Student: The target is a bacterial HTH arsR-type domain-containing protein.

Target sequence: MLCELHADMCKIFSHPVRLRILGALRDGEECVKEIARKLGVGFGTVSPHLLMMKRRGVLLSRKDANRIYYRLAAPRMLEAFDLIRDILSERIRKQAQIVGGTRS

Starting binder: SEDDEYRLYMLLAEIAEGYDVPKKLAEFKELLKKFSAKELEKILRNMNRFYNMLLKEYESDPGDKKLKRMIELYRKALIITKEALEEAKRREQ

Predicted complex (target, then binder):
């Protein structure tokens, strides 16, 4: 059961738009309109991903008048995300050194 | 308009999560009348993409009653959107 729940939570990392949403929410909650603006995409693209992330427990939402705001349920998830990004960045940097053969 | 599209997707999100469904579906249906056939085709494509994501997720976890309910509500919104598209096509002939 825990492994299945863990896998479900990790499905967030399976789509670039959802990863960008995590980045947009790093500094606190945002409404859907601001998230779409920060990502440079339409509401039809961002809204479904926000619903999916909320369903999986990654995001929480609240309503204020005619706006829906989203925030990270556990901000520490960004630490896990950042660690994965650090690993990828190191691999890319090492690969660029091998392929390029020159640097300053 | 962009404001109408924003409100439409906010209503759709509320419907999908089961908030005040009869009232929100009525509001959704009325708001769809403000869109052209071309705009409704785009909205319907976006809705179908997400609906297919929900179906695929349900396939891997068919015991998830909350997801099943979301799929049922989203399907109702899809039917209403398809009807609005047909109505818009008739108006634009």
């Amino acid at each position: 059961m825990l492994c299945e729940l863990h896998a479900d939570m990790c499905k967030i990392f399976s789509h670039p738009v959802r990863l960008r949403i995590l980045g947009a929410l790093r500094d606190g909650e945002e409404c859907v309109k601001e998230i779409a603006r920060k990502l440079g995409v339409g509401f039809g693209t961002v809204s479904p991903h926000l619903l999916m992330m909320k369903r999986r427990g990654v995001l929480l939402s609240r309503k204020d008048a005619n706006r829906i705001y989203y925030r990270l349920a556990a901000p520490r998830m960004l630490e896990a995300f950042d660690l994965i990004r650090d690993i990828l960045s190191e691999r890319i940097r090492k690969q660029a050194q091998i392929v390029g053969g020159t640097r300053s | 308009s962009e404001d109408d599209e924003y409100r439409l997707y906010m209503l759709l999100a509320e419907i999908a999560e089961g908030y005040d469904v009869p009232k929100k579906l009525a509001e959704f249906k009325e708001l769809l009348k403000k869109f052209s056939a071309k705009e409704l085709e785009k909205i319907l494509r976006n809705m179908n993409r997400f609906y297919n994501m929900l179906l695929k997720e349900y396939e891997s976890d068919p015991g998830d009653k909350k997801l099943k309910r979301m799929i049922e509500l989203y399907r109702k919104a899809l039917i209403i959107t398809k009807e609005a598209l047909e109505e818009a096509k008739r108006r634009e002939q």

Tutor: All the structures and binding effects here come from computation rather than measurement.

Student: Is the E5L+Y6R+E17V variant predicted to be a stronger binder?

Tutor: No, far weaker in the prediction, so the starting design remains the incumbent. Originally, binder Glu5 rests on target Phe43, binder Tyr6 lies against Val32, Lys33 and Phe43, and binder Glu17 forms a salt bridge with target Lys54. The variant cannot be placed reliably. Losing that bridge and putting arginine near target Lys33 could both hurt.

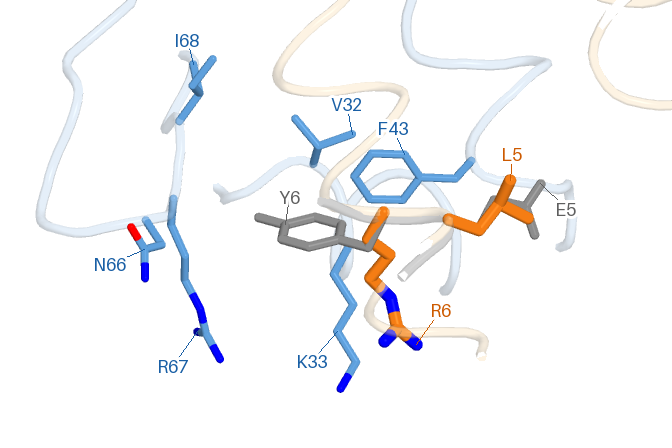
Y6R and E5L near target Val32, Lys33 and Phe43, with old side chains gray, new ones orange and target residues blue. The close-ups each come from a single predicted structure, whose polar contacts are dashed; only those that persist from model to model count as bonds in the text.

Student: What's the verdict on K23E?

Tutor: Neutral. Predicted binding is about unchanged, and the replacement is dropped. Neither side chain at this position in the binder's second helix keeps hold of the target. Binder Glu2 loses its contact with target Phe43, apparently at little cost.

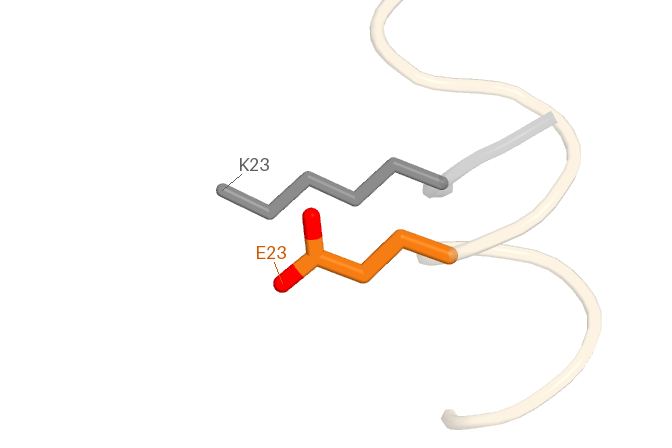
K23E, with no target residue near enough to show.

Student: Would E2V+E5L+M10E be expected to bind less well than the incumbent?

Tutor: Yes, far less well. In the incumbent's first helix, Glu2 and Glu5 touch target Phe43, while Met10 meets target Ile68. The variant has no dependable bound structure. A charge against oily Ile68 may be costly, but that replacement isn't isolated.

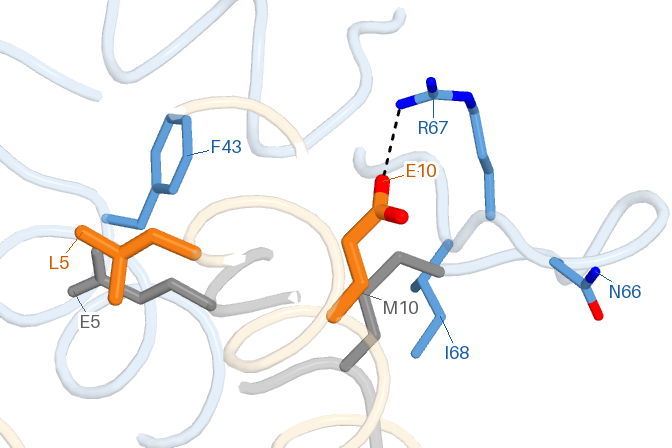
M10E and E5L near target Phe43 and Ile68.

Student: Does D3E+M10E+E57K give a stronger predicted binder?

Tutor: No, a much weaker one, with no clear placement. The incumbent's Asp3 pairs with target Lys33, and its Glu57, in the third helix, with Arg55 and Arg56. Lysine would plausibly repel those arginines, and M10E again puts charge by target Ile68.

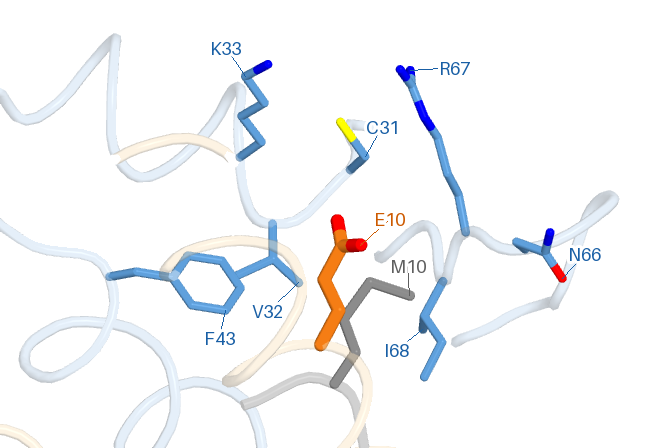
M10E near target Asn66, Arg67 and Ile68.

Student: How does Y6K+M10F+E14Q fare?

Tutor: Unfavourably, with far weaker computed binding. It replaces binder Tyr6 with a positive residue near target Lys33, enlarges the side chain facing target Ile68, and removes the charge that pairs binder Glu14 with target Lys63. Any could matter, and the modelled complex is too uncertain to say which.

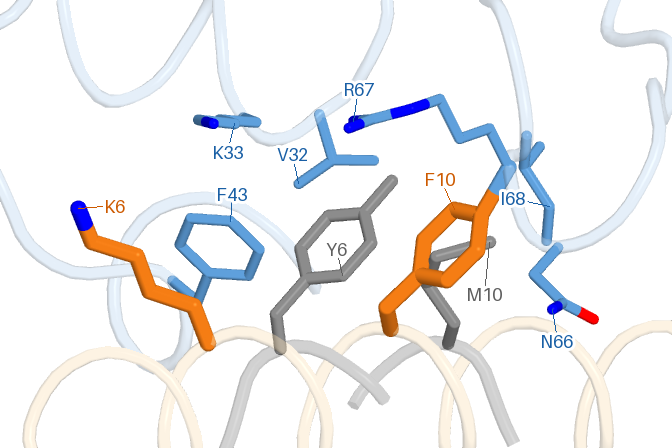
Y6K and M10F near target Lys33, Phe43 and Ile68.

Student: Would Y19K be expected to bind less well than the incumbent?

Tutor: No, it is predicted to bind better, and becomes the incumbent. Tyr19, in a binder loop, has no lasting target contact, and Lys19 sits near target Lys54. Like charges normally repel, so the contacts don't explain this gain.

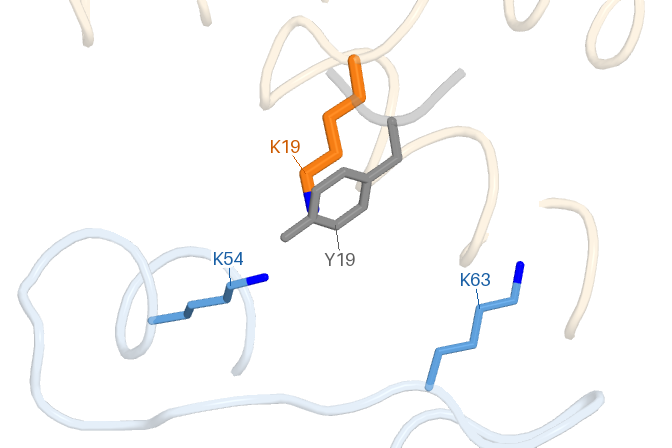
Y19K near target Lys54 and Lys63.

Student: Is Y9W stronger in the predictions?

Tutor: No, it is expected to bind about as well, so the incumbent stands. Binder Tyr9 covers target Phe43 and Gly44, and the larger tryptophan also reaches Ser47 and Pro48. Wider coverage alone brings no clear benefit.

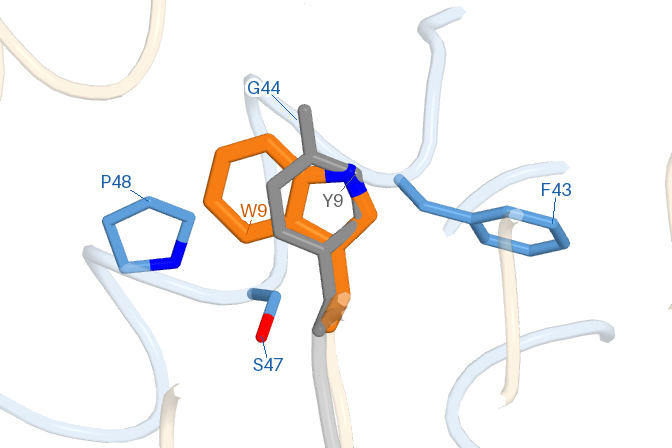
Y9W beside target Phe43, Gly44, Ser47 and Pro48.

Student: What's the verdict on E17K+N46T+M70I?

Tutor: Unfavourable: predicted binding falls sharply. Binder Glu17, Asn46 and Met70 contact target Lys54, Gly44 and Arg55 respectively, but the variant finds no convincing position. Turning the Lys54 salt bridge into repulsion is a likely cause, though the other replacements may contribute.

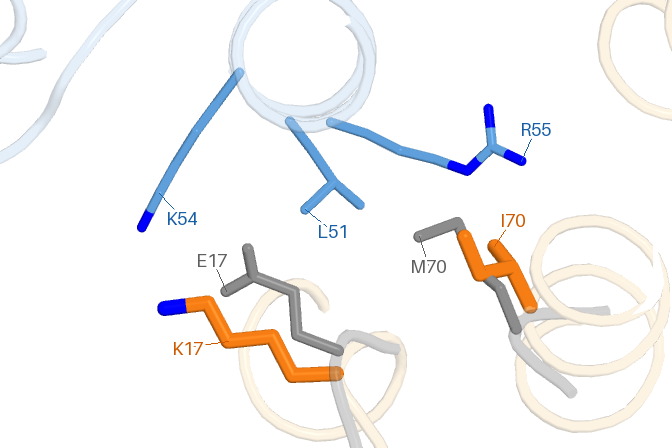
E17K and M70I near target Leu51, Lys54 and Arg55.

Student: Would R7H lower predicted binding?

Tutor: No, it stays about the same, and the replacement is set aside. Neither arginine nor histidine at this first-helix position steadily engages the target in this round.

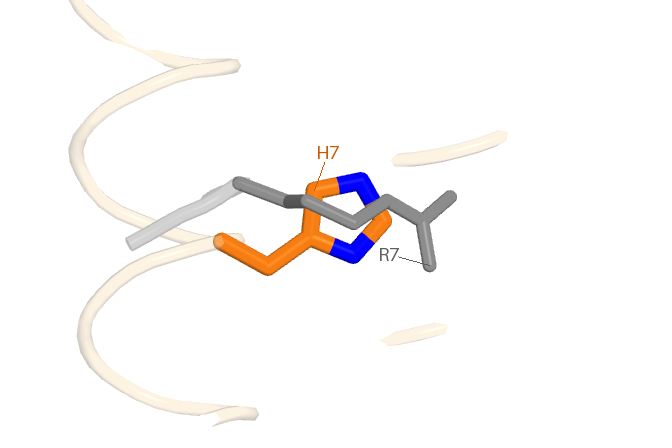
R7H, with no target residue close enough to draw.

Student: Is Y6E+Y9W+N46H modelled as a stronger binder?

Tutor: Yes, stronger, and all three join Y19K in the incumbent. Binder Glu6 gives up tyrosine's contact with target Val32 and its hydrogen bond to the Ile68 backbone, but stays against Lys33 and Phe43 and gains a salt bridge to Arg67. An acid seems to suit this basic patch, consistent with the poor rounds containing arginine or lysine here.

Binder Trp9 again reaches target Ser47 and Pro48, while binder His46 adds a hydrogen bond to the backbone of target Gly44. Elsewhere, binder Met10 gains contact with target Asn66 and Arg67, and binder Asp3 loses its bridge to Lys33. Since Y9W alone is neutral, the gain probably needs at least one of the other replacements.

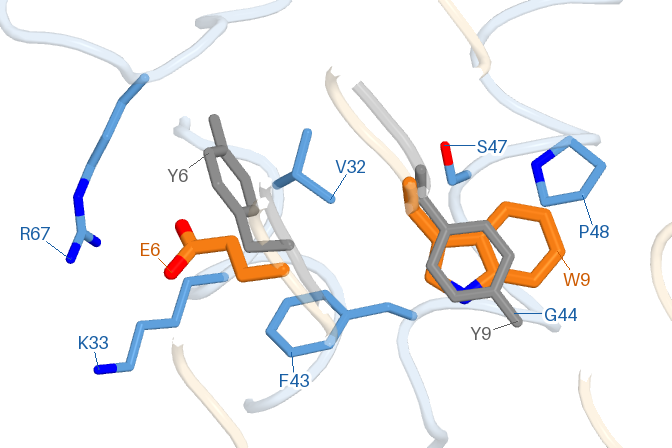
Y6E and Y9W near target Lys33, Phe43, Pro48 and Arg67.

Student: How does A13L turn out?

Tutor: Unfavourably, with weaker predicted binding. Binder Ala13, in the first helix, only grazes target Leu51. Leucine presses against Ser47 and Leu51, but binder Trp9 loses target Pro48. The added bulk may disturb the neighbouring fit, and alanine stays.

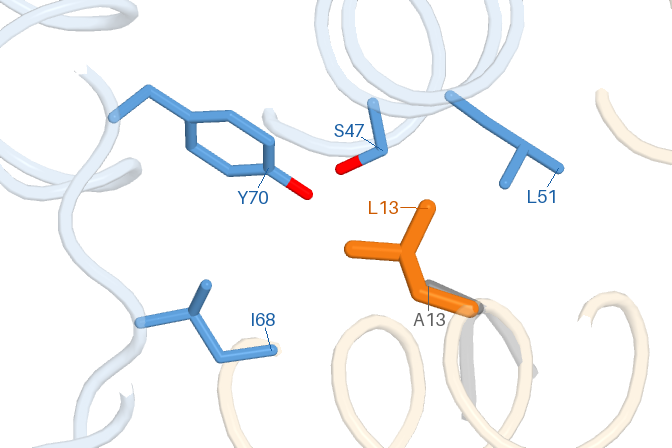
A13L near target Ser47 and Leu51.

Student: Would M10I+E17Q+L67H be expected to bind less well than the incumbent?

Tutor: Yes, far less well. Binder Met10 spans target Lys63, Asn66, Arg67 and Ile68, whereas isoleucine keeps only Ile68. Binder Gln17 still touches target Leu51 and Lys54, but a hydrogen bond replaces the salt bridge. His67, in the binder's fourth helix, retains leucine's contact with target Arg55 and adds a hydrogen bond. The lost charge pairing may matter, though this round cannot separate the effects.

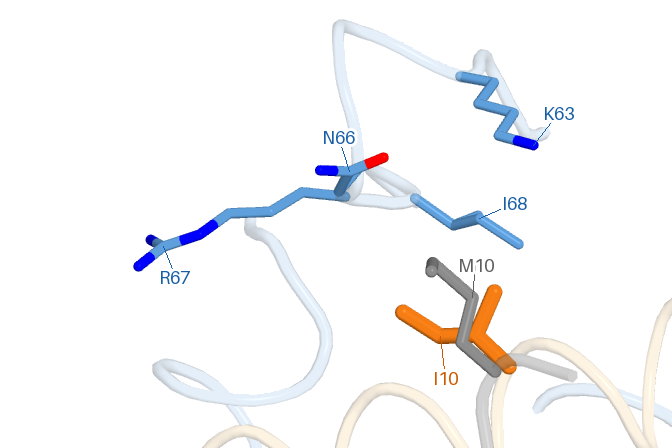
M10I near target Lys63, Asn66, Arg67 and Ile68.

Student: Is F50L predicted to bind more strongly?

Tutor: No, far more weakly, so it is discarded. Phe50, in the binder's third helix, lies across target Pro48, Leu51 and Met52, and leucine no longer reaches Leu51. This lone replacement suggests that the broad ring is needed to cover that hydrophobic patch.

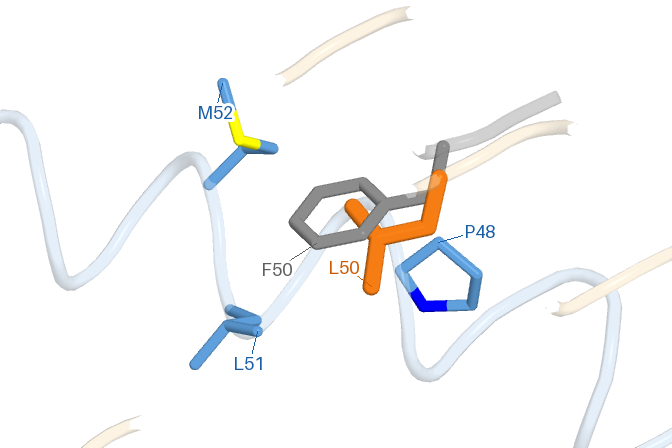
F50L beside target Pro48, Leu51 and Met52.

Student: What's the verdict on R7H+M10A+M53E?

Tutor: Favourable: predicted binding improves, and all three enter the incumbent. Unlike Arg7, binder His7 touches target Asn66 and hydrogen-bonds to it. Binder Ala10 keeps only Ile68 of methionine's target partners. Binder Met53 merely brushes target Arg18, His49 and Met52, and Glu53 has no stable contact. R7H alone is neutral on an earlier incumbent, so perhaps alanine makes room for histidine, but no single replacement can take the credit.

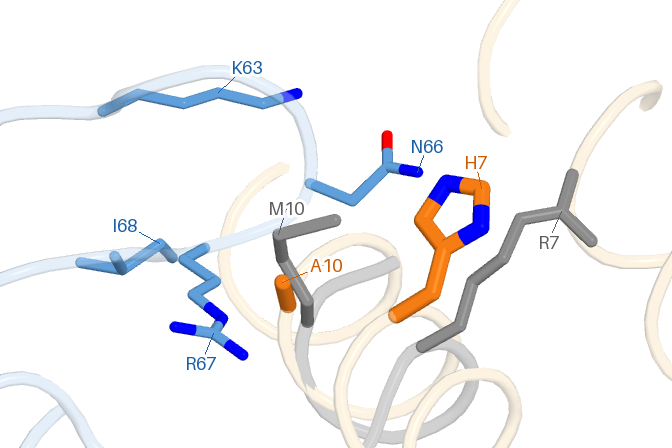
M10A and R7H near target Asn66, Arg67 and Ile68.

Student: Would A26K+K65Q+R75S weaken predicted binding?

Tutor: No, it is about level, and the incumbent stays. These positions in the binder's second and fourth helices have no sustained target contact before or after, which probably explains the indifference.

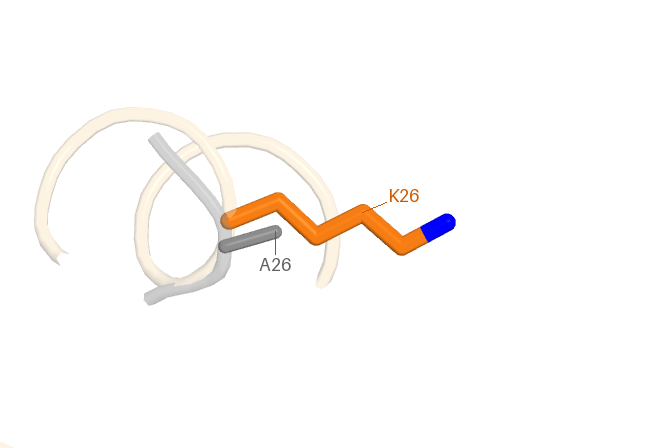
A26K, with no target residue in drawing range.

Student: Is L31I a stronger binder in the modelling?

Tutor: No, it is expected to bind about as well, and isn't kept. Neither hydrophobic side chain at this second-helix position holds a target contact.

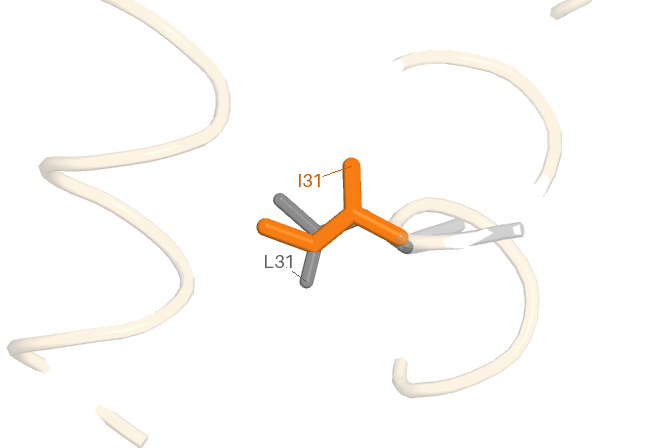
L31I, with no target residue nearby to display.

Student: Which design is best overall?

Tutor: The one carrying Y6E+R7H+Y9W+M10A+Y19K+N46H+M53E. It is predicted to bind far better than the start, with a confidently modelled interface.

Its sequence: SEDDEEHLWALLAEIAEGKDVPKKLAEFKELLKKFSAKELEKILRHMNRFYNELLKEYESDPGDKKLKRMIELYRKALIITKEALEEAKRREQ

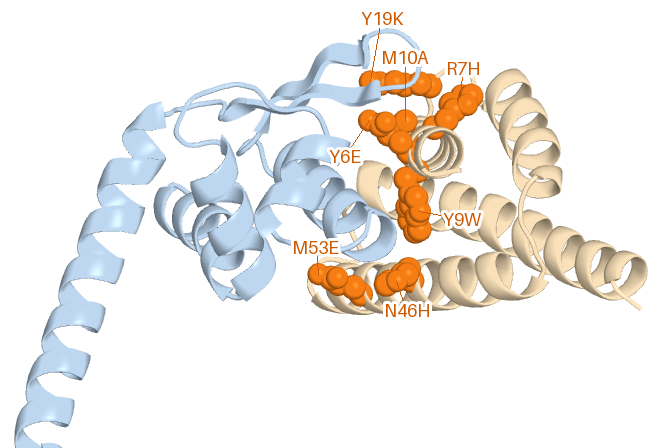
The final complex, with the target pale blue, the binder pale orange and side chains that differ from the start as orange spheres.

Student: What does this target want from a binder?

Tutor: The predictions favour aromatic packing surrounded by acids. The clearest evidence is for binder Phe50 over target Pro48, Leu51 and Met52. Binder position 9 accepts tyrosine or tryptophan against target Phe43 and Gly44, and binder Leu67 and Met70 rest along target Arg55.

The binder's acids meet the target's bases: Glu2 with Lys33, Glu6 with Arg67, Glu14 with Lys63, Glu17 with Lys54, Glu57 with Arg55 and Arg56, and Asp64 with Arg55. Binder His7 by target Asn66, His46 by Gly44 and a small Ala10 by Ile68 are favoured as parts of combinations.

The predictions argue against shrinking binder Phe50 or enlarging Ala13 to leucine. They also discourage positive charge at binder positions 6, 17 and 57, neutralising Glu14 or Glu17, and glutamate at position 10, although those warnings rest on rounds with several replacements at once.